Engineer: The target is an ABM domain-containing protein from Actinomycetes: MIARSWRAVATPAGSDRYGEHFRTSVLTDLRTTPGFRRAYLMLSPEGDEVRIHVLTLWESMDAIAGFAGATPNRAVVEPEARAALLRFDETVHHSEATEFSA

The starting nanobody, numbered sequentially along its chain, is: QVQLQESGGGLVQAGGSLTLSCAVSGLTSKINSMGWFRQAPGKEREFVAAISSIDGSTYYTDSVKGRFTISRDNAKNTVFLQMNSLKPEDTAVYYCAARRSPSVKRFRNPEYINYWGQGTQVTVSS

Predicted complex (target, then binder):
Amino acid sequence: MIARSWRAVATPAGSDRYGEHFRTSVLTDLRTTPGFRRAYLMLSPEGDEVRIHVLTLWESMDAIAGFAGATPNRAVVEPEARAALLRFDETVHHSEATEFSA
Amino acid sequence: QVQLQESGGGLVQAGGSLTLSCAVSGLTSKINSMGWFRQAPGKEREFVAAISSIDGSTYYTDSVKGRFTISRDNAKNTVFLQMNSLKPEDTAVYYCAARRSPSVKRFRNPEYINYWGQGTQVTVSS
Repeated sequence: MIARSWRAVATPAGSDRYGEHFRTSVLTDLRTTPGFRRAYLMLSPEGDEVRIHVLTLWESMDAIAGFAGATPNRAVVEPEARAALLRFDETVHHSEATEFSA
Repeated sequence: QVQLQESGGGLVQAGGSLTLSCAVSGLTSKINSMGWFRQAPGKEREFVAAISSIDGSTYYTDSVKGRFTISRDNAKNTVFLQMNSLKPEDTAVYYCAARRSPSVKRFRNPEYINYWGQGTQVTVSS
């Protein structure tokens, strides 16, 4: 299984707008791409900012390419997301993941 | 394993019409959206139109709205671009493109495209 990790920073209002963008634009693509397993939108308030971490779990790198295209390590940030963010990572990190549960 | 073949390009006078076709072969069950990009000499490849195979939704770049119509023949795995009221500015190589994900808005970014066709030349004379 592959974990796909991307980070960004927003104001509190920006993080709300990013969450709406994620639910209305990104999540639909994720749910319908073969090999998608799970997504976490993680928000960490930090002073006047919110740190955003989007973690998605996938069956394979090939599955990720169906969503992200031929250069999956490169972050492609939609105009709506750019407008909501103060800054964001231009790269996306992938890790082999083994899931454990209680 | 997915192959895209464009046809229908050519020379047309300004104000004229042209229909582009793109036939999909190979593992077509992996395709959830299709569309068109174009590239004029000295410019970057730009998005034109996309259609979702899931719900039939469409999305167009602003400069072609009202003039171009994207459609799909589900029985033949073919996508069409009907181009009306053509302008010299529409002159470009037109590329068929396909994604394994259905969002027509995300189709706008060429980095999200999984499969590309070879391109067909469209030339609009004044």

Where do they meet?

Analyst: The binder's CDR3 loop lies across target helices bearing Asp29, Thr32, Asp62 and Ala65 to Ala68, and reaches Arg74, Val76, Glu78 and Glu80. All structures and binding effects here come from prediction, not experiment.

Engineer: Take the binder's Arg106→Tyr. The arginine forms salt bridges with target Asp29 and Glu78 and rests against Phe67.

Analyst: That is a large predicted loss, with no reliable pose. A neutral ring probably cannot replace a positive charge spanning two acids.

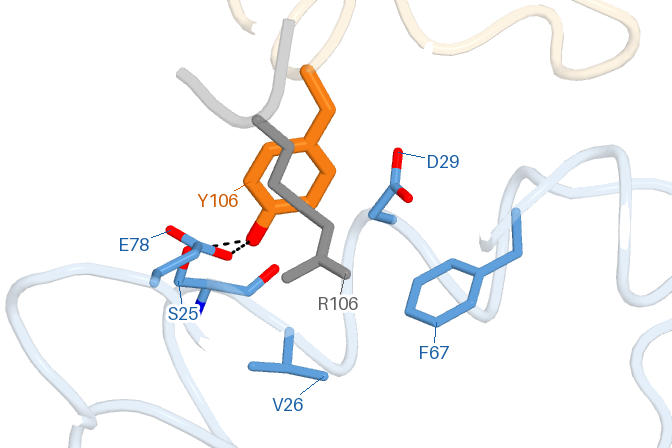
Arg106→Tyr near target Asp29, Phe67 and Glu78, with the old side chain gray, the new one orange and target residues blue. Here and below, any dashes link polar atoms that lie close in one sampled model; the text counts only contacts that most of the models share.

Engineer: What about Asn32→Phe in CDR1, where the asparagine just grazes target Thr32 and Pro34?

Analyst: Computed binding hardly moves, so the parent sequence stays. The ring meets target Pro34 and binder Lys30 pairs with target Asp62, but CDR3 both gains and loses contacts, which may even things out.

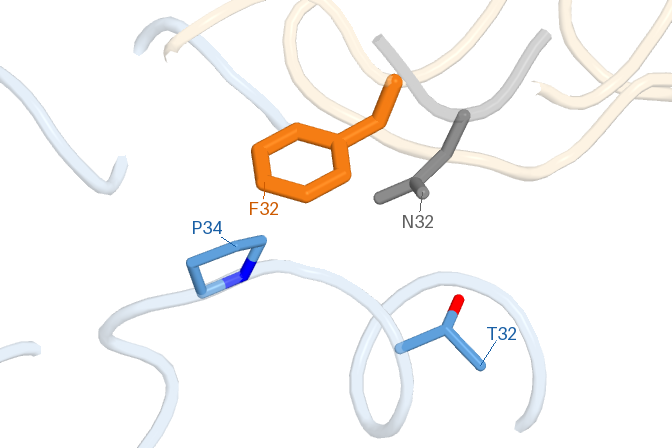
Asn32→Phe beside target Thr32 and Pro34.

Engineer: And Arg100→His/Pro102→Leu? Arg100 binds target Asp62 by charge and a hydrogen bond, and touches Gly66. Pro102 lies against target Asp29 and Thr32.

Analyst: The pair scores far below the parent sequence and has no dependable placement. Shorter, mostly neutral histidine could lose the salt bridge, though either change may be responsible.

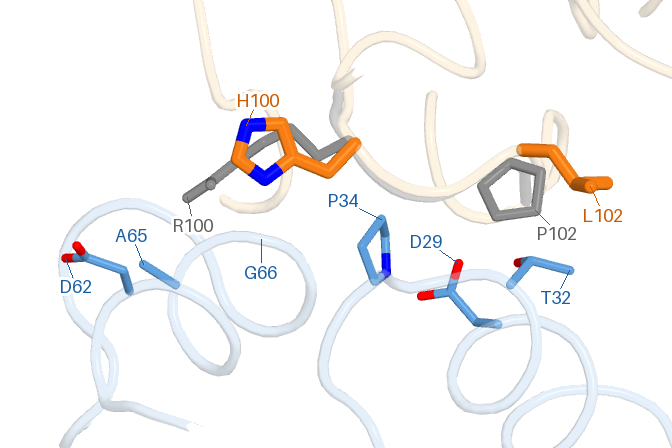
Arg100→His/Pro102→Leu near target Asp29, Thr32, Asp62 and Gly66.

Engineer: Arg99→Leu replaces a salt bridge partner of target Asp29 that also hydrogen-bonds to Phe67's backbone.

Analyst: It is expected to hurt, and the pose becomes uncertain. Leucine's side chain can supply neither polar interaction.

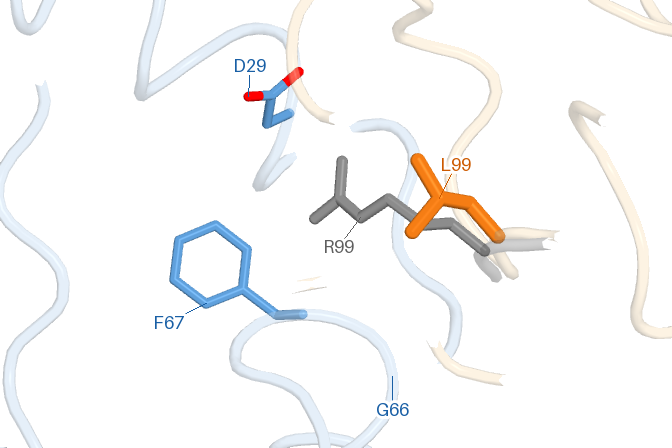
Arg99→Leu near target Asp29 and Phe67.

Engineer: How does Asn114→Trp fare? The asparagine hydrogen-bonds to the backbone of target Ala65.

Analyst: Computed binding goes down sharply, without a credible pose. The indole may be too bulky so near the target's main chain.

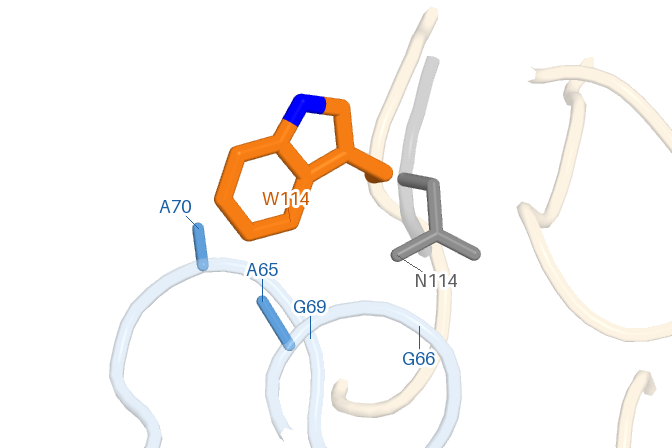
Asn114→Trp beside target Ala65 and Gly66.

Engineer: Ser101 hydrogen-bonds to target Thr33 and the backbone of Gly66. What does Ser101→Ile do?

Analyst: It gives a predicted loss and an unsettled pose. Isoleucine adds bulk and removes the hydroxyl that presumably links those two target segments.

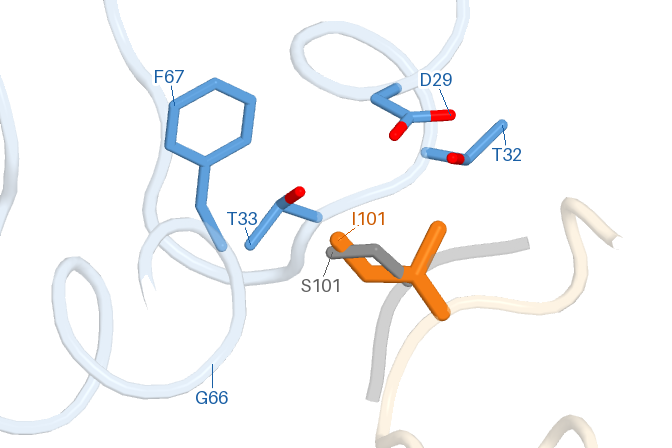
Ser101→Ile near target Thr33 and Gly66.

Engineer: And Ser101→Tyr, at that same contact with Thr33 and Gly66?

Analyst: This is expected to hurt badly, and no clear pose emerges. Tyrosine has a hydroxyl, but probably holds it much too far out.

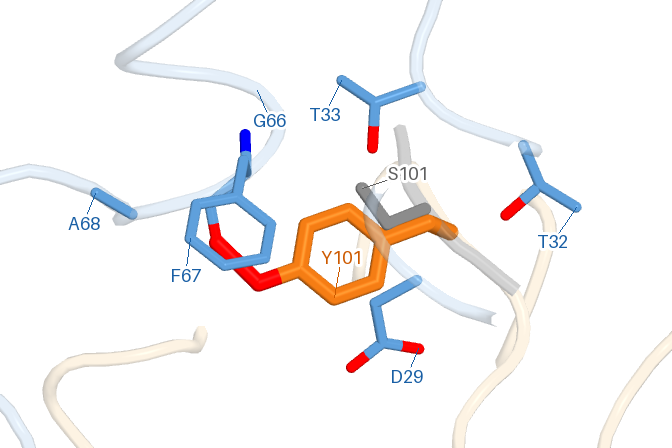
Ser101→Tyr near target Thr33, Gly66 and Phe67.

Engineer: Consider Ser101→Gly/Arg106→Pro, covering that serine and the arginine between target Asp29 and Glu78.

Analyst: The predicted loss is large, the placement unreliable. Both polar side chains vanish and proline may distort the loop, but their shares are unknown.

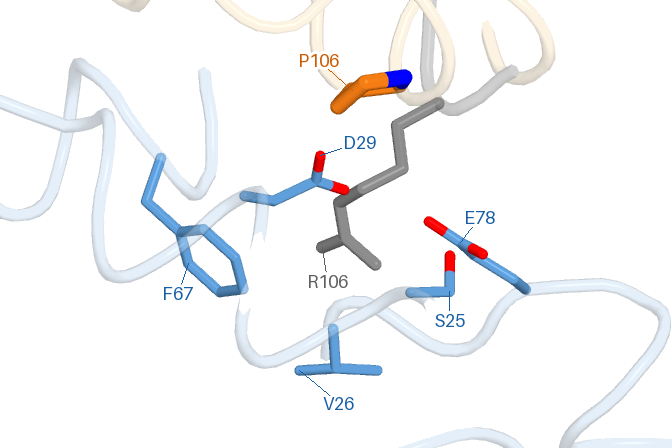
Arg106→Pro near target Asp29, Phe67 and Glu78.

Engineer: What of Asn114→Met, at the hydrogen bond to target Ala65?

Analyst: It scores below the parent sequence, with a doubtful pose. Methionine is flexible but has no side-chain donor, suggesting that the hydrogen bond matters as well as size.

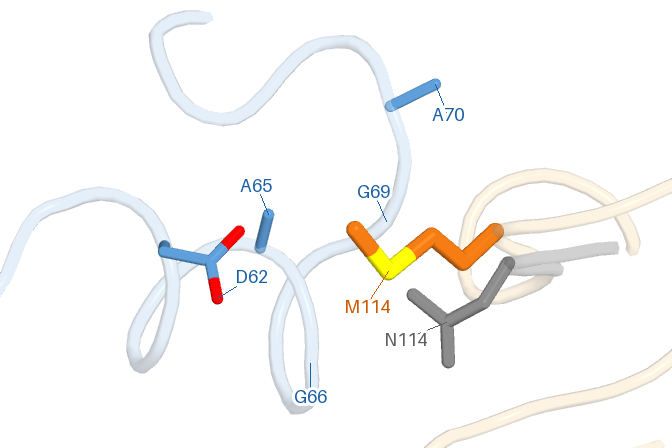
Asn114→Met near target Ala65 and Gly66.

Engineer: Then Arg99→Tyr/Asn109→Arg? Arg99 holds target Asp29 and Phe67, while Asn109 only brushes target Val76.

Analyst: Computed binding goes down steeply, and the binder has no firm placement. Losing Arg99's charge is a plausible cause, as with leucine, but Arg109 may contribute.

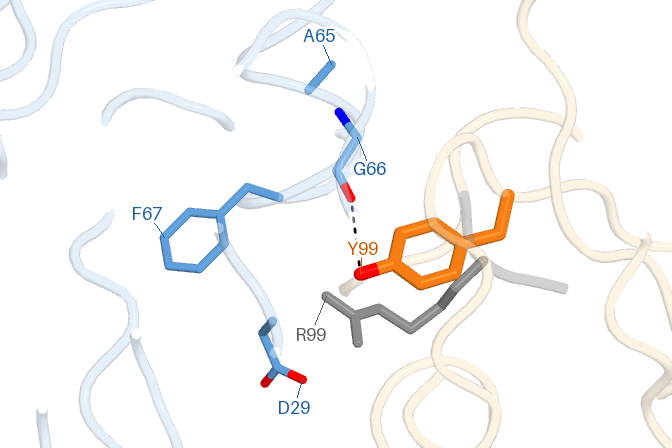
Arg99→Tyr near target Asp29 and Phe67.

Engineer: Suppose Asn109→Glu is the only change, at that faint contact with Val76.

Analyst: That is a predicted loss, with no trustworthy pose. So light a contact does not explain it, though added negative charge may suit this acidic surface poorly.

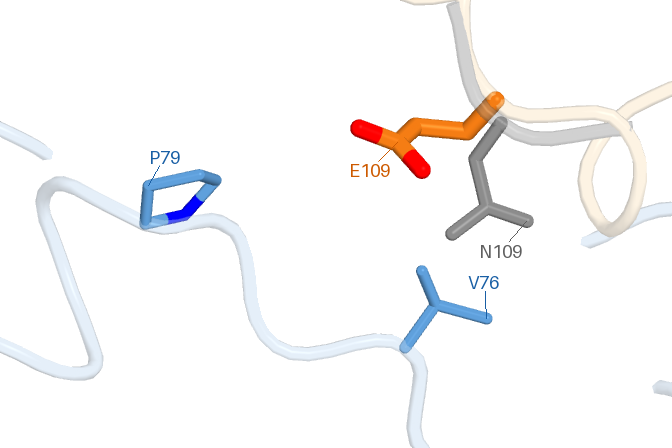
Asn109→Glu near target Val76 and Pro79.

Engineer: Ser101→Gly/Asn114→Ser alters the partners of target Thr33, Gly66 and Ala65. What happens?

Analyst: The step is expected to hurt and leaves the pose unresolved. Glycine lacks the hydroxyl and serine may fall short of Ala65; either could account for it.

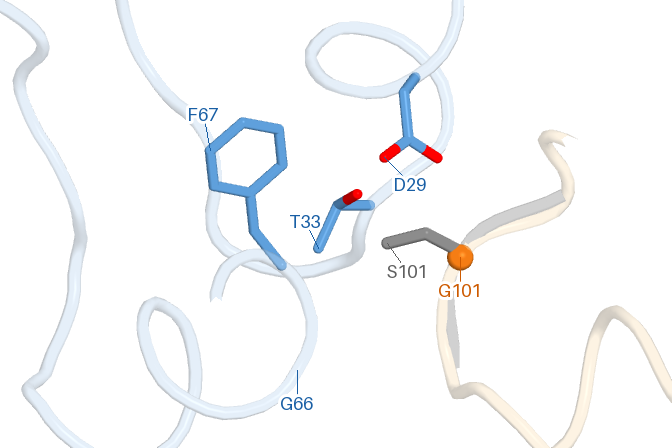
Ser101→Gly near target Thr33 and Gly66.

Engineer: How about Arg99→Trp/Tyr112→Ile? Arg99 pairs with target Asp29. Tyr112 lies on target Ala68 and Val76 and hydrogen-bonds to Val76's backbone.

Analyst: It scores well below the parent sequence, lacking a convincing pose. A charge and a flat ring on target Ala68 and Val76 go together, so neither can be singled out.

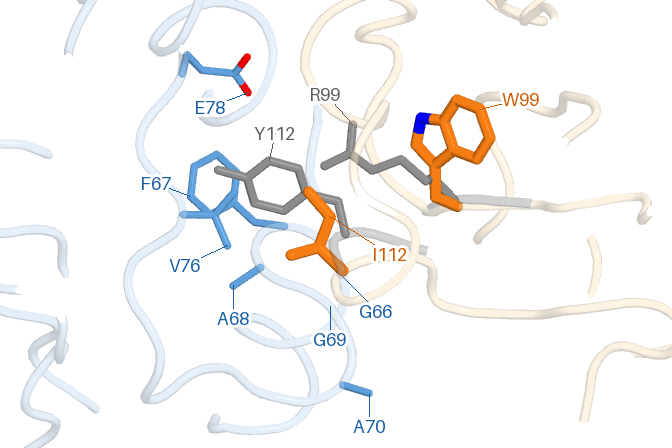
Arg99→Trp/Tyr112→Ile laid onto the parent sequence's pose, near target Phe67, Ala68 and Val76.

Engineer: And Asn109→Leu/Asn114→Thr, at the light touch on target Val76 and the bond to Ala65?

Analyst: Computed binding goes down, and the placement is unclear. Threonine may lack asparagine's reach, but leucine's effect is not isolated.

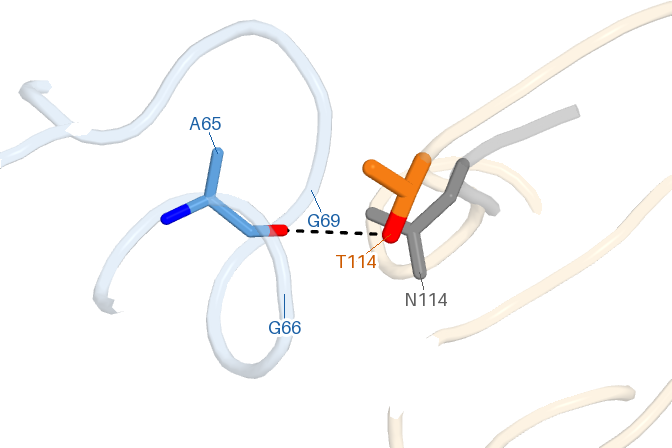
Asn114→Thr beside target Ala65 and Gly66.

Engineer: What does Pro102→Arg do where the proline meets target Asp29 and Thr32?

Analyst: It is expected to hurt, with no secure pose. Despite the nearby acid, a long side chain may not fit, and binder Arg99 and Arg106 already engage Asp29.

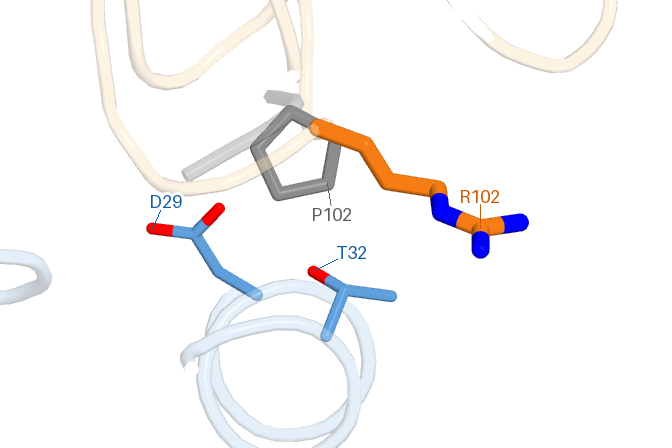
Pro102→Arg beside target Asp29 and Thr32.

Engineer: And Pro102→Ser, against the same two residues?

Analyst: That brings a large predicted gain and becomes the parent sequence. Ser102 sits against target Thr32 and hydrogen-bonds to it through both backbone and side chain. Proline has no backbone NH or hydroxyl to offer. Arginine has the NH too, so serine's small polar side chain probably matters.

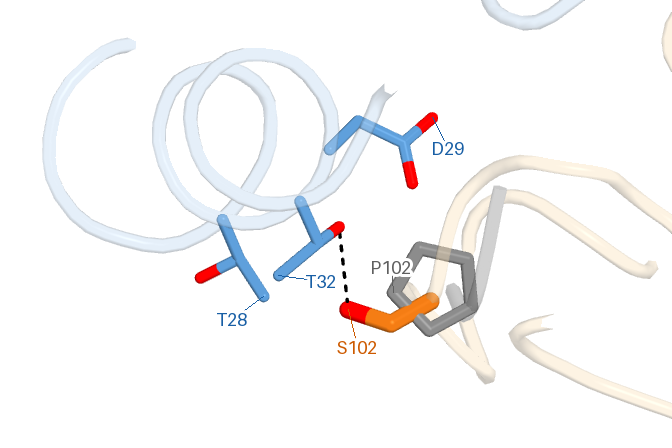
Pro102→Ser near target Thr28, Asp29 and Thr32.

Engineer: On that parent sequence, what about Ser101→Tyr/Arg106→Lys? Ser101 touches target Asp29, Thr33 and Gly66, and Arg106 still spans Asp29 and Glu78.

Analyst: Computed binding goes down heavily, with no reliable pose. Tyr101 alone already gives a large predicted loss, so this says little about lysine.

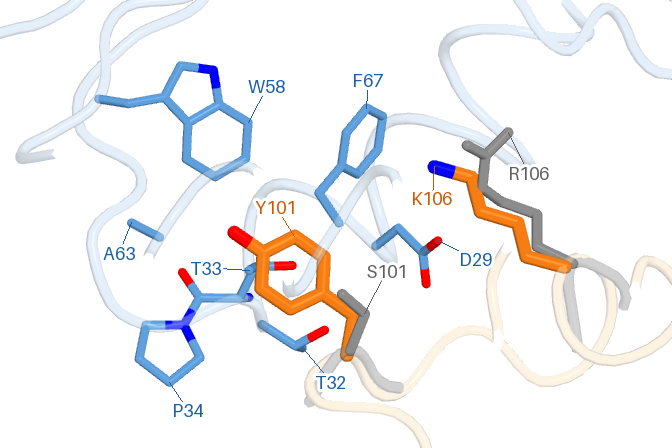
Ser101→Tyr/Arg106→Lys laid onto the parent sequence's pose, near target Asp29, Thr33 and Phe67.

Engineer: Take Ser103→Gly/Asn109→Val. Ser103 leans on target Asp29 and makes a backbone hydrogen bond to it; Asn109 skims Val76.

Analyst: The pair is expected to help, and both changes carry forward. Gly103 keeps the backbone bond, which needs no side chain, and Val109 nestles against target Val76. Loop flexibility or hydrophobic contact could explain it, but the credit cannot be divided.

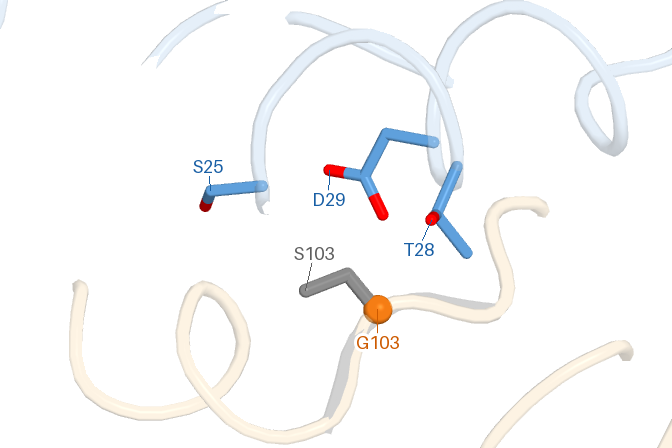
Ser103→Gly near target Ser25, Thr28 and Asp29.

Engineer: And Tyr112→Phe, where the tyrosine covers target Ala68 and Val76 and bonds to Val76's backbone?

Analyst: It scores above the parent sequence and is kept. The ring stays on both residues, while the hydrogen bond goes, as does Val109's contact with Val76. The contacts do not explain the gain, though burying the hydroxyl may cost more than its bond returns.

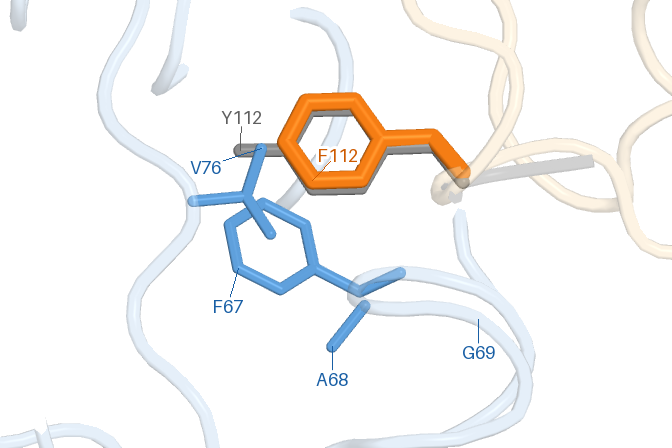
Tyr112→Phe near target Ala68 and Val76.

Engineer: Which design comes out best overall?

Analyst: The one carrying Pro102→Ser/Ser103→Gly/Asn109→Val/Tyr112→Phe. Its predicted binding is far above the start, and its modelled interface is confident: QVQLQESGGGLVQAGGSLTLSCAVSGLTSKINSMGWFRQAPGKEREFVAAISSIDGSTYYTDSVKGRFTISRDNAKNTVFLQMNSLKPEDTAVYYCAARRSSGVKRFRVPEFINYWGQGTQVTVSS

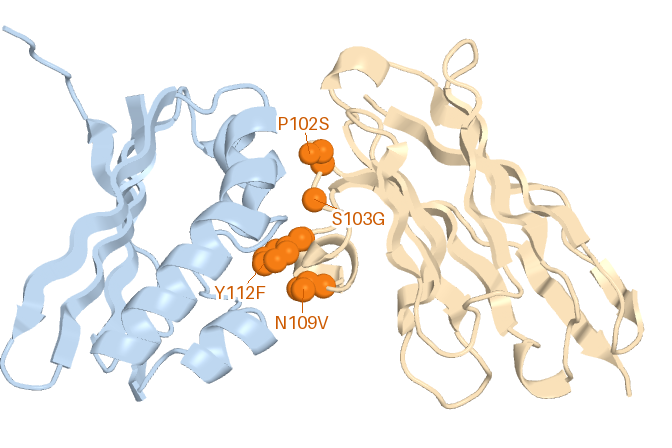
The final complex, with the target pale blue, the binder pale orange and side chains differing from the start as orange spheres.

Engineer: So what does this target want from a binder?

Analyst: The predictions favor arginines facing its acids: binder Arg99 and Arg106 at target Asp29, with Arg106 also reaching Glu78. Arg100 pairs with target Asp62, Arg108 with Glu80 and Glu111 with Arg74, though none of those three is changed alone.

They also favor small polar side chains near the target's helices: Ser101 for Thr33 and Gly66, Ser102 for Thr32, and Asn114 for Ala65's backbone. Phenylalanine at binder position 112 suits the nonpolar patch of target Ala68 and Val76. Gly103 and Val109 are supported only as a pair.

They disfavor neutral replacements for Arg99 or Arg106, bulky residues at binder positions 101, 102 and 114, and glutamate at 109.